User: Which surface does this nanobody cover on its target, a DUF3006 domain-containing protein from Oscillospiraceae?

Target: MRQLIVDRFDGKYAICEDKEQKYFAIETSELPSGVGEGSVLTITSEGELLLDEAETQARRERIAAKQRRAFRQ

Starting nanobody: QVQLQESGGGLVQPGGSLRLSCAASGFTISKWTLGWFRQAPGKEREFVAASNWRRGTTNYADSVKGRFTISTDNAKNTVYLQMNSLNSGDTAVYYCAAGPSYFVFSSSPDAYDYWGQGTQVTVSS

Backbone model:
Amino acid sequence: MRQLIVDRFDGKYAICEDKEQKYFAIETSELPSGVGEGSVLTITSEGELLLDEAETQARRERIAAKQRRAFRQ
Amino acid sequence: QVQLQESGGGLVQPGGSLRLSCAASGFTISKWTLGWFRQAPGKEREFVAASNWRRGTTNYADSVKGRFTISTDNAKNTVYLQMNSLNSGDTAVYYCAAGPSYFVFSSSPDAYDYWGQGTQVTVSS
Repeated sequence: MRQLIVDRFDGKYAICEDKEQKYFAIETSELPSGVGEGSVLTITSEGELLLDEAETQARRERIAAKQRRAFRQ
Repeated sequence: QVQLQESGGGLVQPGGSLRLSCAASGFTISKWTLGWFRQAPGKEREFVAASNWRRGTTNYADSVKGRFTISTDNAKNTVYLQMNSLNSGDTAVYYCAAGPSYFVFSSSPDAYDYWGQGTQVTVSS
């Protein structure tokens, strides 16, 4: 099972990064509903592309906490 | 259980032809990007050809364009590589691979999750 993070959108493509900092382009029409920048996606052993909502939310909360500290410094 | 099994390799004279087969089990090839890679002794695994049925596209390495043709038979769940006009530079172990069809770029081994065991192709003078 592989995990990707949506880094940004570029036209009709979502540019995604894996844990080894390798980049993959996926057409936005292929994405599950609710995917945005910072979404965590899981590729199942059967090749399905799923939004990991729990990890997406946890990651967003971690980033928001780090940004608040950096902004106040 | 997902498996890919290559066959059809062998010894062939320069200028000759071979057809490689890759039978898939445990998944339906029509939902995947199918690729062929090869590796000569002492060299890195290199891209040969890929077919993305969802986009209707095929891609070939420059070194094989016009000589090799990738094709599929969905009823047999099998992908093929027709290799014509073979030369000594084509000597390698050939690998079949399958990866998610939603990846745009198919020439990187990192885009593929499943790999066969390989079949030897030897082009002798």

Reply: It covers a surface made mostly of strands, where the target's hydrophobic L4, F24, I26, I43 and L49 lie alongside charged R2, K22, E27 and E30. The binder's CDR3 loop supplies most contacts, with help from CDR1 and CDR2. Numbering is sequential along each chain. All structures and binding effects here are computed, not measured. Each variant is compared with the baseline, the best design so far.

User: What does R to Y at position 55, in CDR2, do?

Reply: Computed binding stays about level, and the baseline stands. Tyrosine rests against the target's E27 where arginine forms a salt bridge, so that charge pair seems dispensable here.

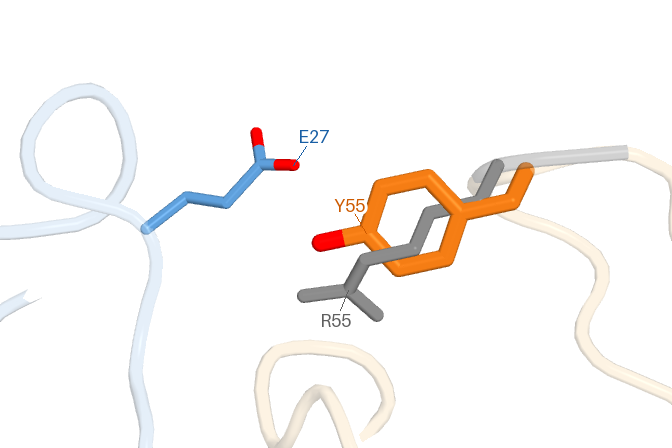
R to Y at position 55 beside target E27, with the old side chain gray, the new one orange and target residues blue. Dashes in these pictures mark polar contacts in a single prediction; a bond that most other predictions lack is treated as absent in the text.

User: And V to Y at position 104, in CDR3?

Reply: The variant ranks worse. Both residues touch the target's Y13 and A25 and form a backbone-to-backbone hydrogen bond with A25. Binder R55 loses its bridge to target E27, but the contacts offer no clear explanation.

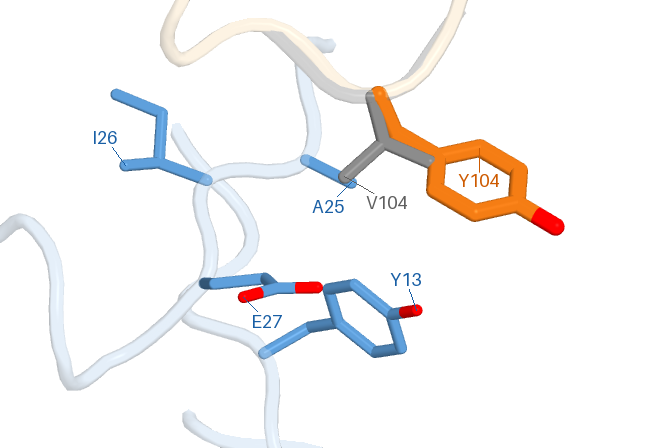
V to Y at position 104, with target Y13, A25, I26 and E27.

User: What about S to D at position 107, in CDR3?

Reply: Computed binding goes up, and D107 joins the baseline. Neither residue keeps in contact with the target, and binder R55 again loses its bridge to target E27, so the contacts leave the gain unexplained.

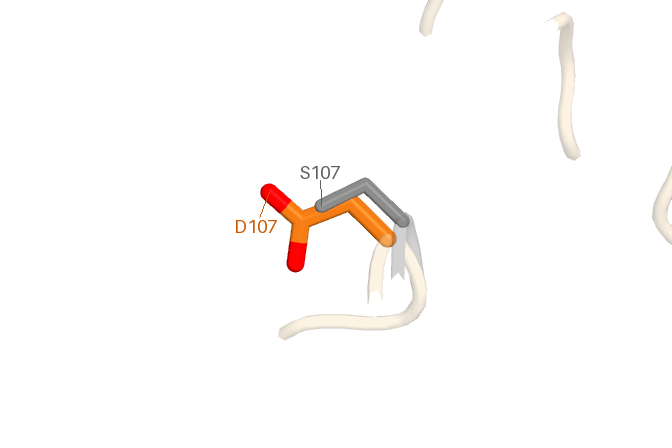
S to D at position 107, with no target residue close enough to draw.

User: How about F to L at position 103 with V to K at position 104, both in CDR3?

Reply: The pair scores below the baseline. Binder F103 reaches the target's R2, L4, F24, I26 and I43, whereas leucine reaches only F24 and I26. Lysine keeps the backbone bond to target A25 but loses I26. Poorer hydrophobic coverage is a plausible cause, though neither change is isolated.

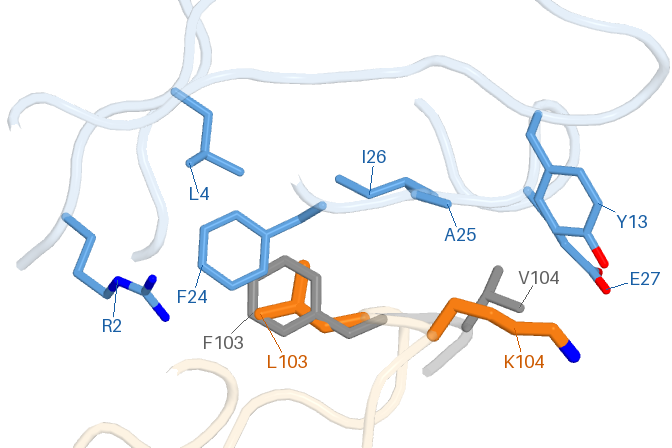
F to L at position 103 and V to K at position 104, with target residues including Y13, F24, A25 and I26.

User: And F to V at position 103, alone?

Reply: It ranks far worse, and no reliable bound arrangement emerges. Valine is probably too short to span the hydrophobic patch that the phenyl ring covers.

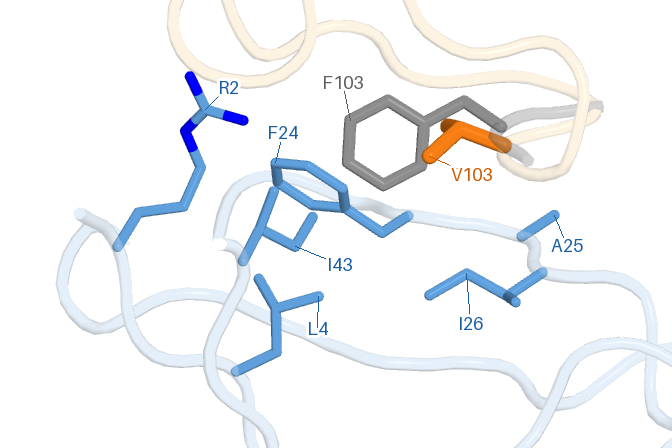
F to V at position 103, with target R2, L4, F24, A25, I26 and I43.

User: What happens with Y to F at position 102, in CDR3?

Reply: The ranking hardly moves, so Y102 stays. Phenylalanine still lies against the target's I26, E30, I43 and L49, but lacks the hydrogen bond to the G47 backbone. The ring appears to matter more than its hydroxyl.

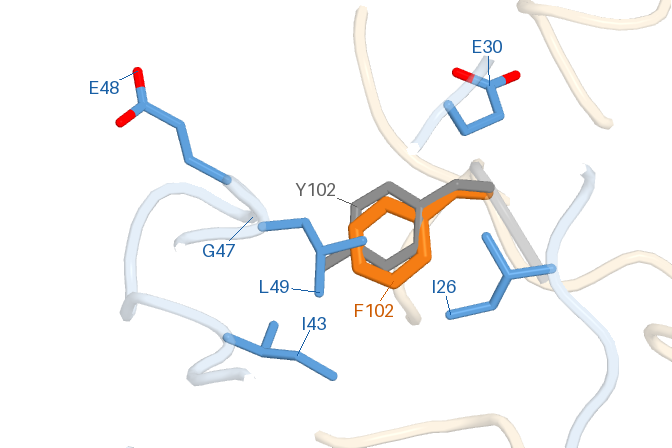
Y to F at position 102, with target I26, E30, I43, G47, E48 and L49.

User: What about L to M at position 34, in CDR1, with S to N at position 106, in CDR3?

Reply: The pair is favored by the calculation, and both changes carry forward. Neither position engages the target steadily, before or after. Binder F105 gains contact with target A25, which may reflect a loop adjustment, but neither change can be credited alone.

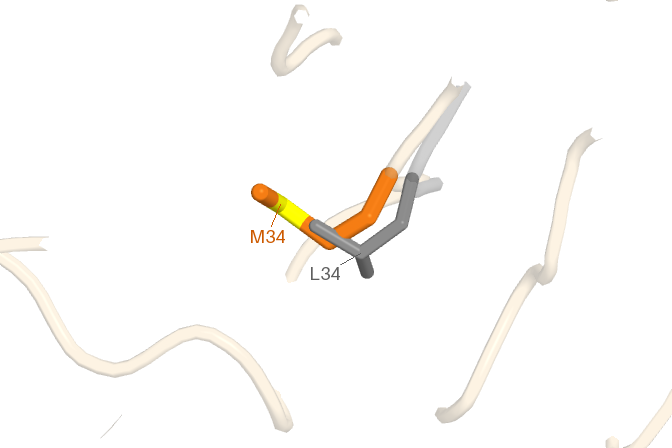
L to M at position 34, with no target residue near enough to show.

User: And R to G at position 54, in CDR2?

Reply: It roughly ties with the baseline, which keeps R54. Glycine gives up the salt bridge to E30 on the target's helix and makes no lasting contact, suggesting that this bridge adds little.

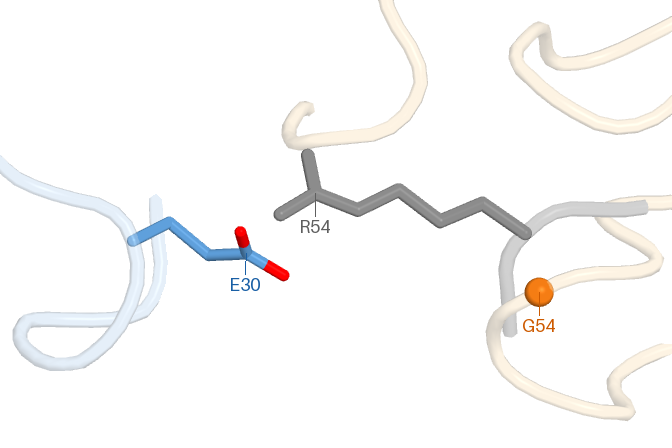
R to G at position 54, with target E30.

User: How does R to P at position 55 fare?

Reply: Computed binding is essentially unchanged, and R55 remains. In this baseline the arginine pairs with the target's E27 and E30, while proline holds on to nothing. Those bridges seem expendable in this setting.

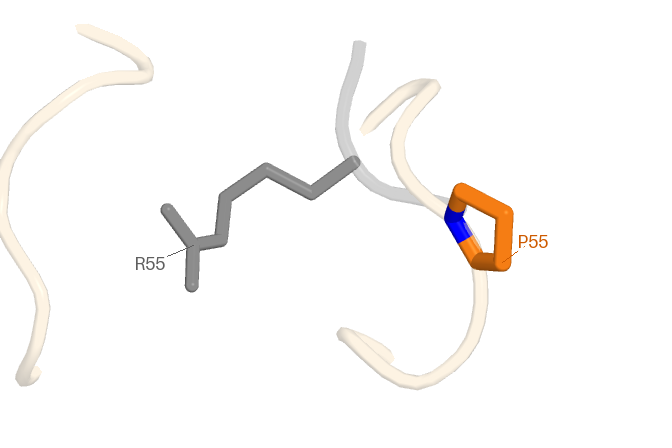
R to P at position 55, with the old binder laid onto the new pose and no target residue in drawing range.

User: What about P to M at position 100, in CDR3?

Reply: Computed binding goes down sharply. Either residue touches target I43, but binder W32 loses target E46 and G47, and binder Y102 loses I43. Proline restricts the backbone, so it may hold the loop in a shape that seats those aromatic residues.

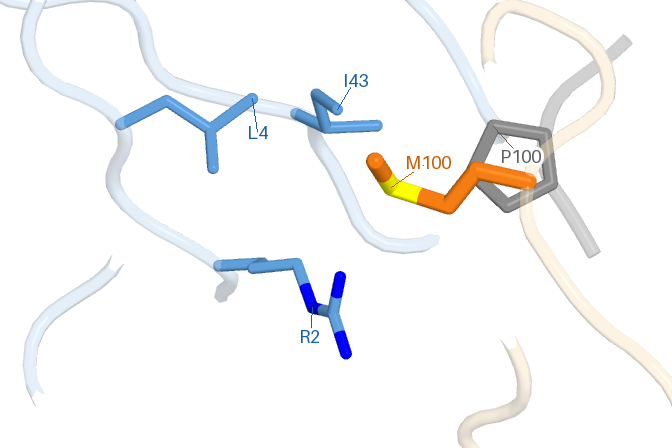
P to M at position 100, with target R2, L4 and I43.

User: And F to W at position 105 with Y to R at position 114, both in CDR3?

Reply: The variant ranks about even, and neither change is kept. Tryptophan extends contact from the target's A25 to Y23 and F24, while arginine preserves the hydrogen bond to the target's S45 backbone. Broader contact brings no net predicted benefit in this pairing.

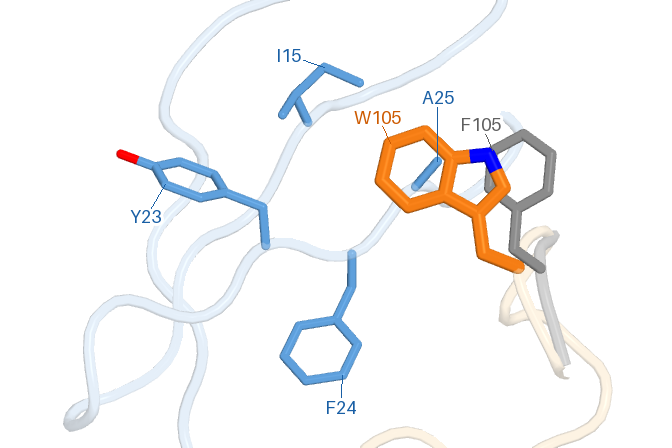
F to W at position 105, with target I15, Y23, F24 and A25.

User: What does D to E at position 110, in CDR3, do?

Reply: The calculation has no clear preference, so D110 stays. The longer glutamate loses the salt bridge to target K22, yet keeps the backbone hydrogen bond to R2 and still lies against K22 and F24. Those retained contacts may count for more than the bridge.

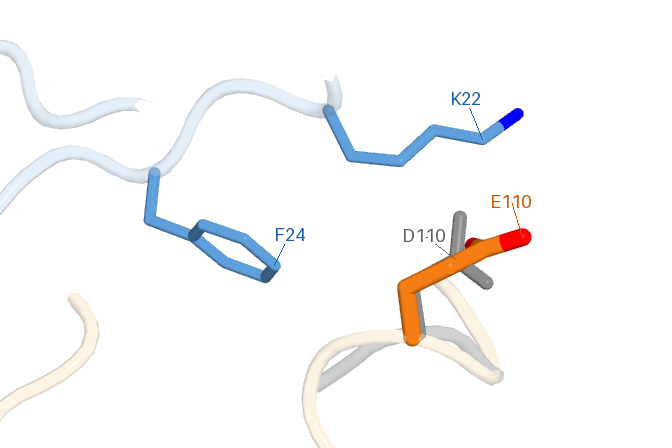
D to E at position 110, with target K22 and F24.

User: How about F to I at position 105 with A to L at position 111, both in CDR3?

Reply: Together they score far below the baseline. Isoleucine loses contact with target A25. Leucine settles against target F24, where alanine only grazes R2 and F24, and binder R55 loses its bridge to target E30. Removing the ring or crowding position 111 could be responsible, but the effects cannot be separated.

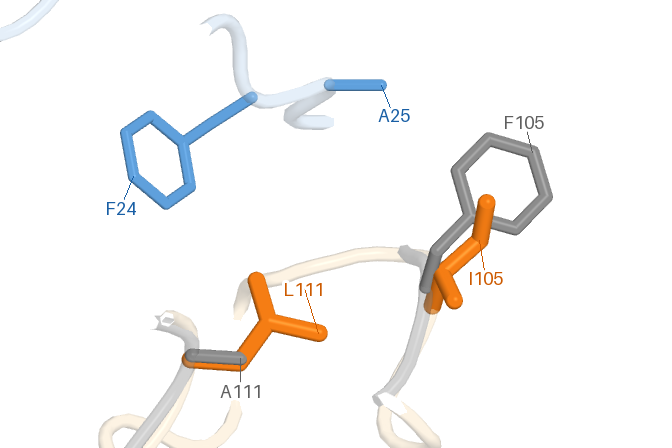
A to L at position 111 and F to I at position 105, with target F24 and A25.

User: And F to Y at position 103?

Reply: It underperforms in silico. Tyrosine forms a hydrogen bond with target R2 and keeps F24 and I26, but loses L4 and I43. Binder D110 also loses its backbone bond to R2 and its contact with F24, and binder Y114 its bond to target S45. A polar hydroxyl seems to fit this hydrophobic patch poorly.

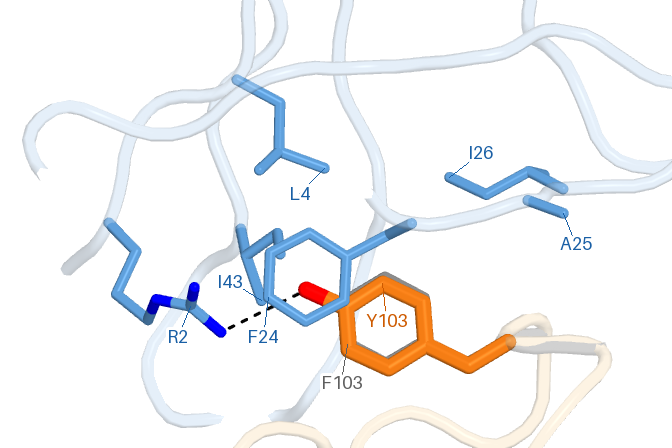
F to Y at position 103, with target R2, L4, F24, A25, I26 and I43.

User: What about Y to F at position 114?

Reply: This variant ranks better and becomes the baseline. Phenylalanine drops the hydrogen bond to the target's S45 backbone and has no persistent contact, while binder Y102 loses target I43 and its bond to G47. These losses do not explain the improvement.

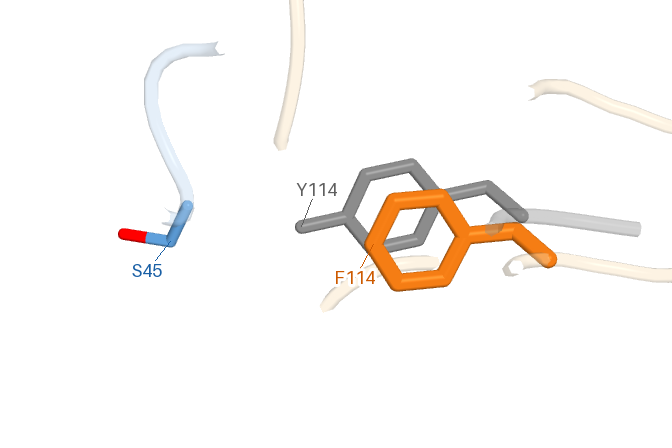
Y to F at position 114, with target S45.

User: What does R to P at position 55 do on this baseline?

Reply: Here it is disfavored by the calculation. Proline removes the salt bridge to target E27, although binder Y102 regains target I43 and G47. The same change is neutral on the earlier baseline, where it also removes that bridge, so its cost apparently depends on the surrounding design.

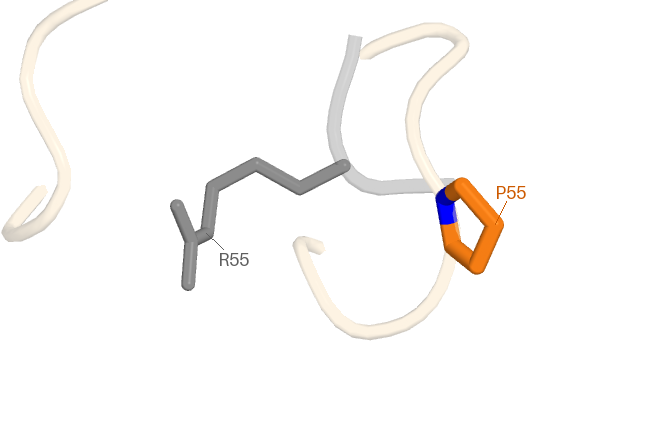
R to P at position 55, with the old binder overlaid on the new pose and no target residue close enough to draw.

User: And Y to N at position 102 with F to G at position 103?

Reply: Computed binding goes down steeply, and the binder cannot be placed with confidence. The changes remove neighboring rings that cover the target's L4, F24, I26, I43 and L49, probably stripping out the hydrophobic core of the interface.

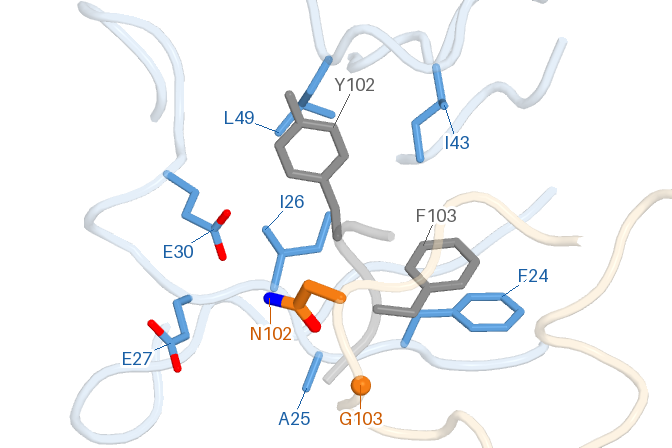
Y to N at position 102 and F to G at position 103, laid onto the earlier design's pose, with target residues including F24, I26, I43 and L49.

User: How about K to H at position 31, in CDR1, with W to Q at position 53, in CDR2?

Reply: The pair outperforms the baseline in silico, and both changes are kept. Histidine forms a hydrogen bond to the target's E46 backbone, where lysine has no stable partner. Position 53 makes no steady contact either way. Binder W32 picks up target I43 as binder F103 releases it. The new bond may help, but its share is unknown.

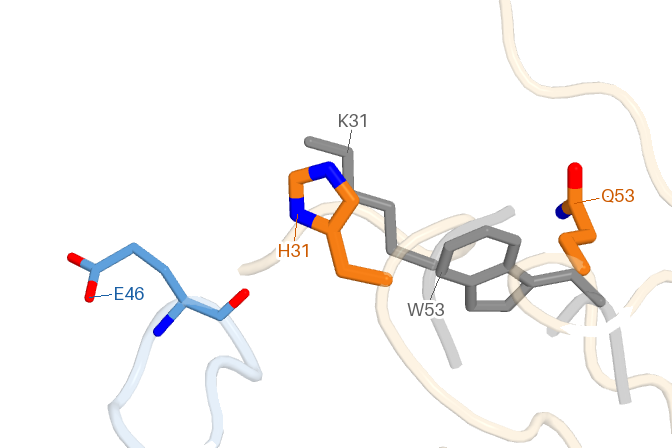
K to H at position 31 and W to Q at position 53, with target E46.

User: And D to N at position 113, in CDR3?

Reply: It ranks far worse. Asparagine is similar in size but neutral, so the salt bridge to target R2 becomes a hydrogen bond. Other contacts shift too: binder H31 loses its bond to target E46, and target I43 passes from binder W32 to Y102 and F103. A negative charge facing R2 appears important.

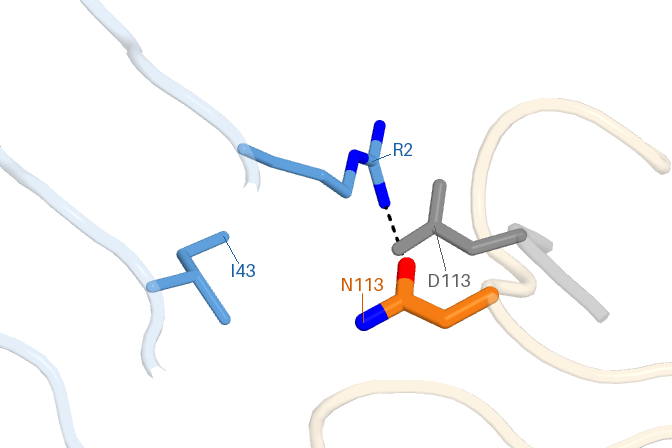
D to N at position 113, with target R2 and I43.

User: Which design is best overall?

Reply: It combines K to H at position 31, L to M at position 34, W to Q at position 53, S to N at position 106, S to D at position 107 and Y to F at position 114. It ranks far better than the start, and its interface is predicted with confidence.

Final nanobody: QVQLQESGGGLVQPGGSLRLSCAASGFTISHWTMGWFRQAPGKEREFVAASNQRRGTTNYADSVKGRFTISTDNAKNTVYLQMNSLNSGDTAVYYCAAGPSYFVFNDSPDAYDFWGQGTQVTVSS

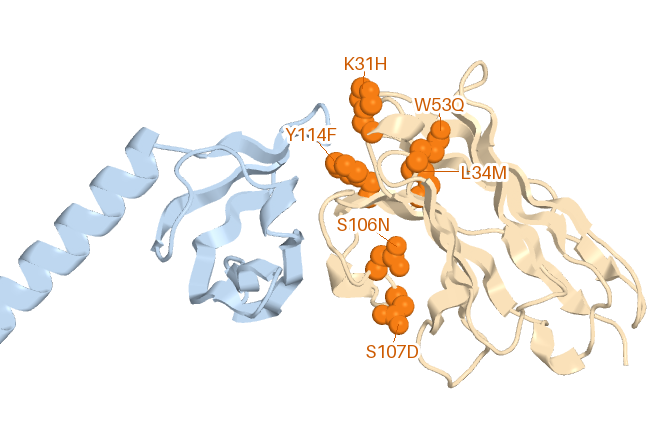
The whole final complex, with the target pale blue, the binder pale orange and side chains that differ from the start as orange spheres.

User: What does this target want from a binder?

Reply: The predictions favor aromatic rings at binder positions 102 and 103 over the target's hydrophobic strands. Position 102 accepts tyrosine or phenylalanine, while 103 prefers phenylalanine. They also favor proline at 100, aspartate at 113 facing target R2, and valine over tyrosine at 104, whose backbone pairs with target A25. Either acidic residue serves at 110. In CDR1, H31 and W32 meet the target around E46, though H31 is favored only as part of a pair.

The calculations argue against shrinking F103 or adding a hydroxyl to it, neutralizing D113, putting methionine at 100, or combining isoleucine at 105 with leucine at 111. The CDR2 salt bridges look more negotiable, although proline at 55 can carry a cost. Several favored changes leave no steady target contact, so positions beside the interface deserve attention too.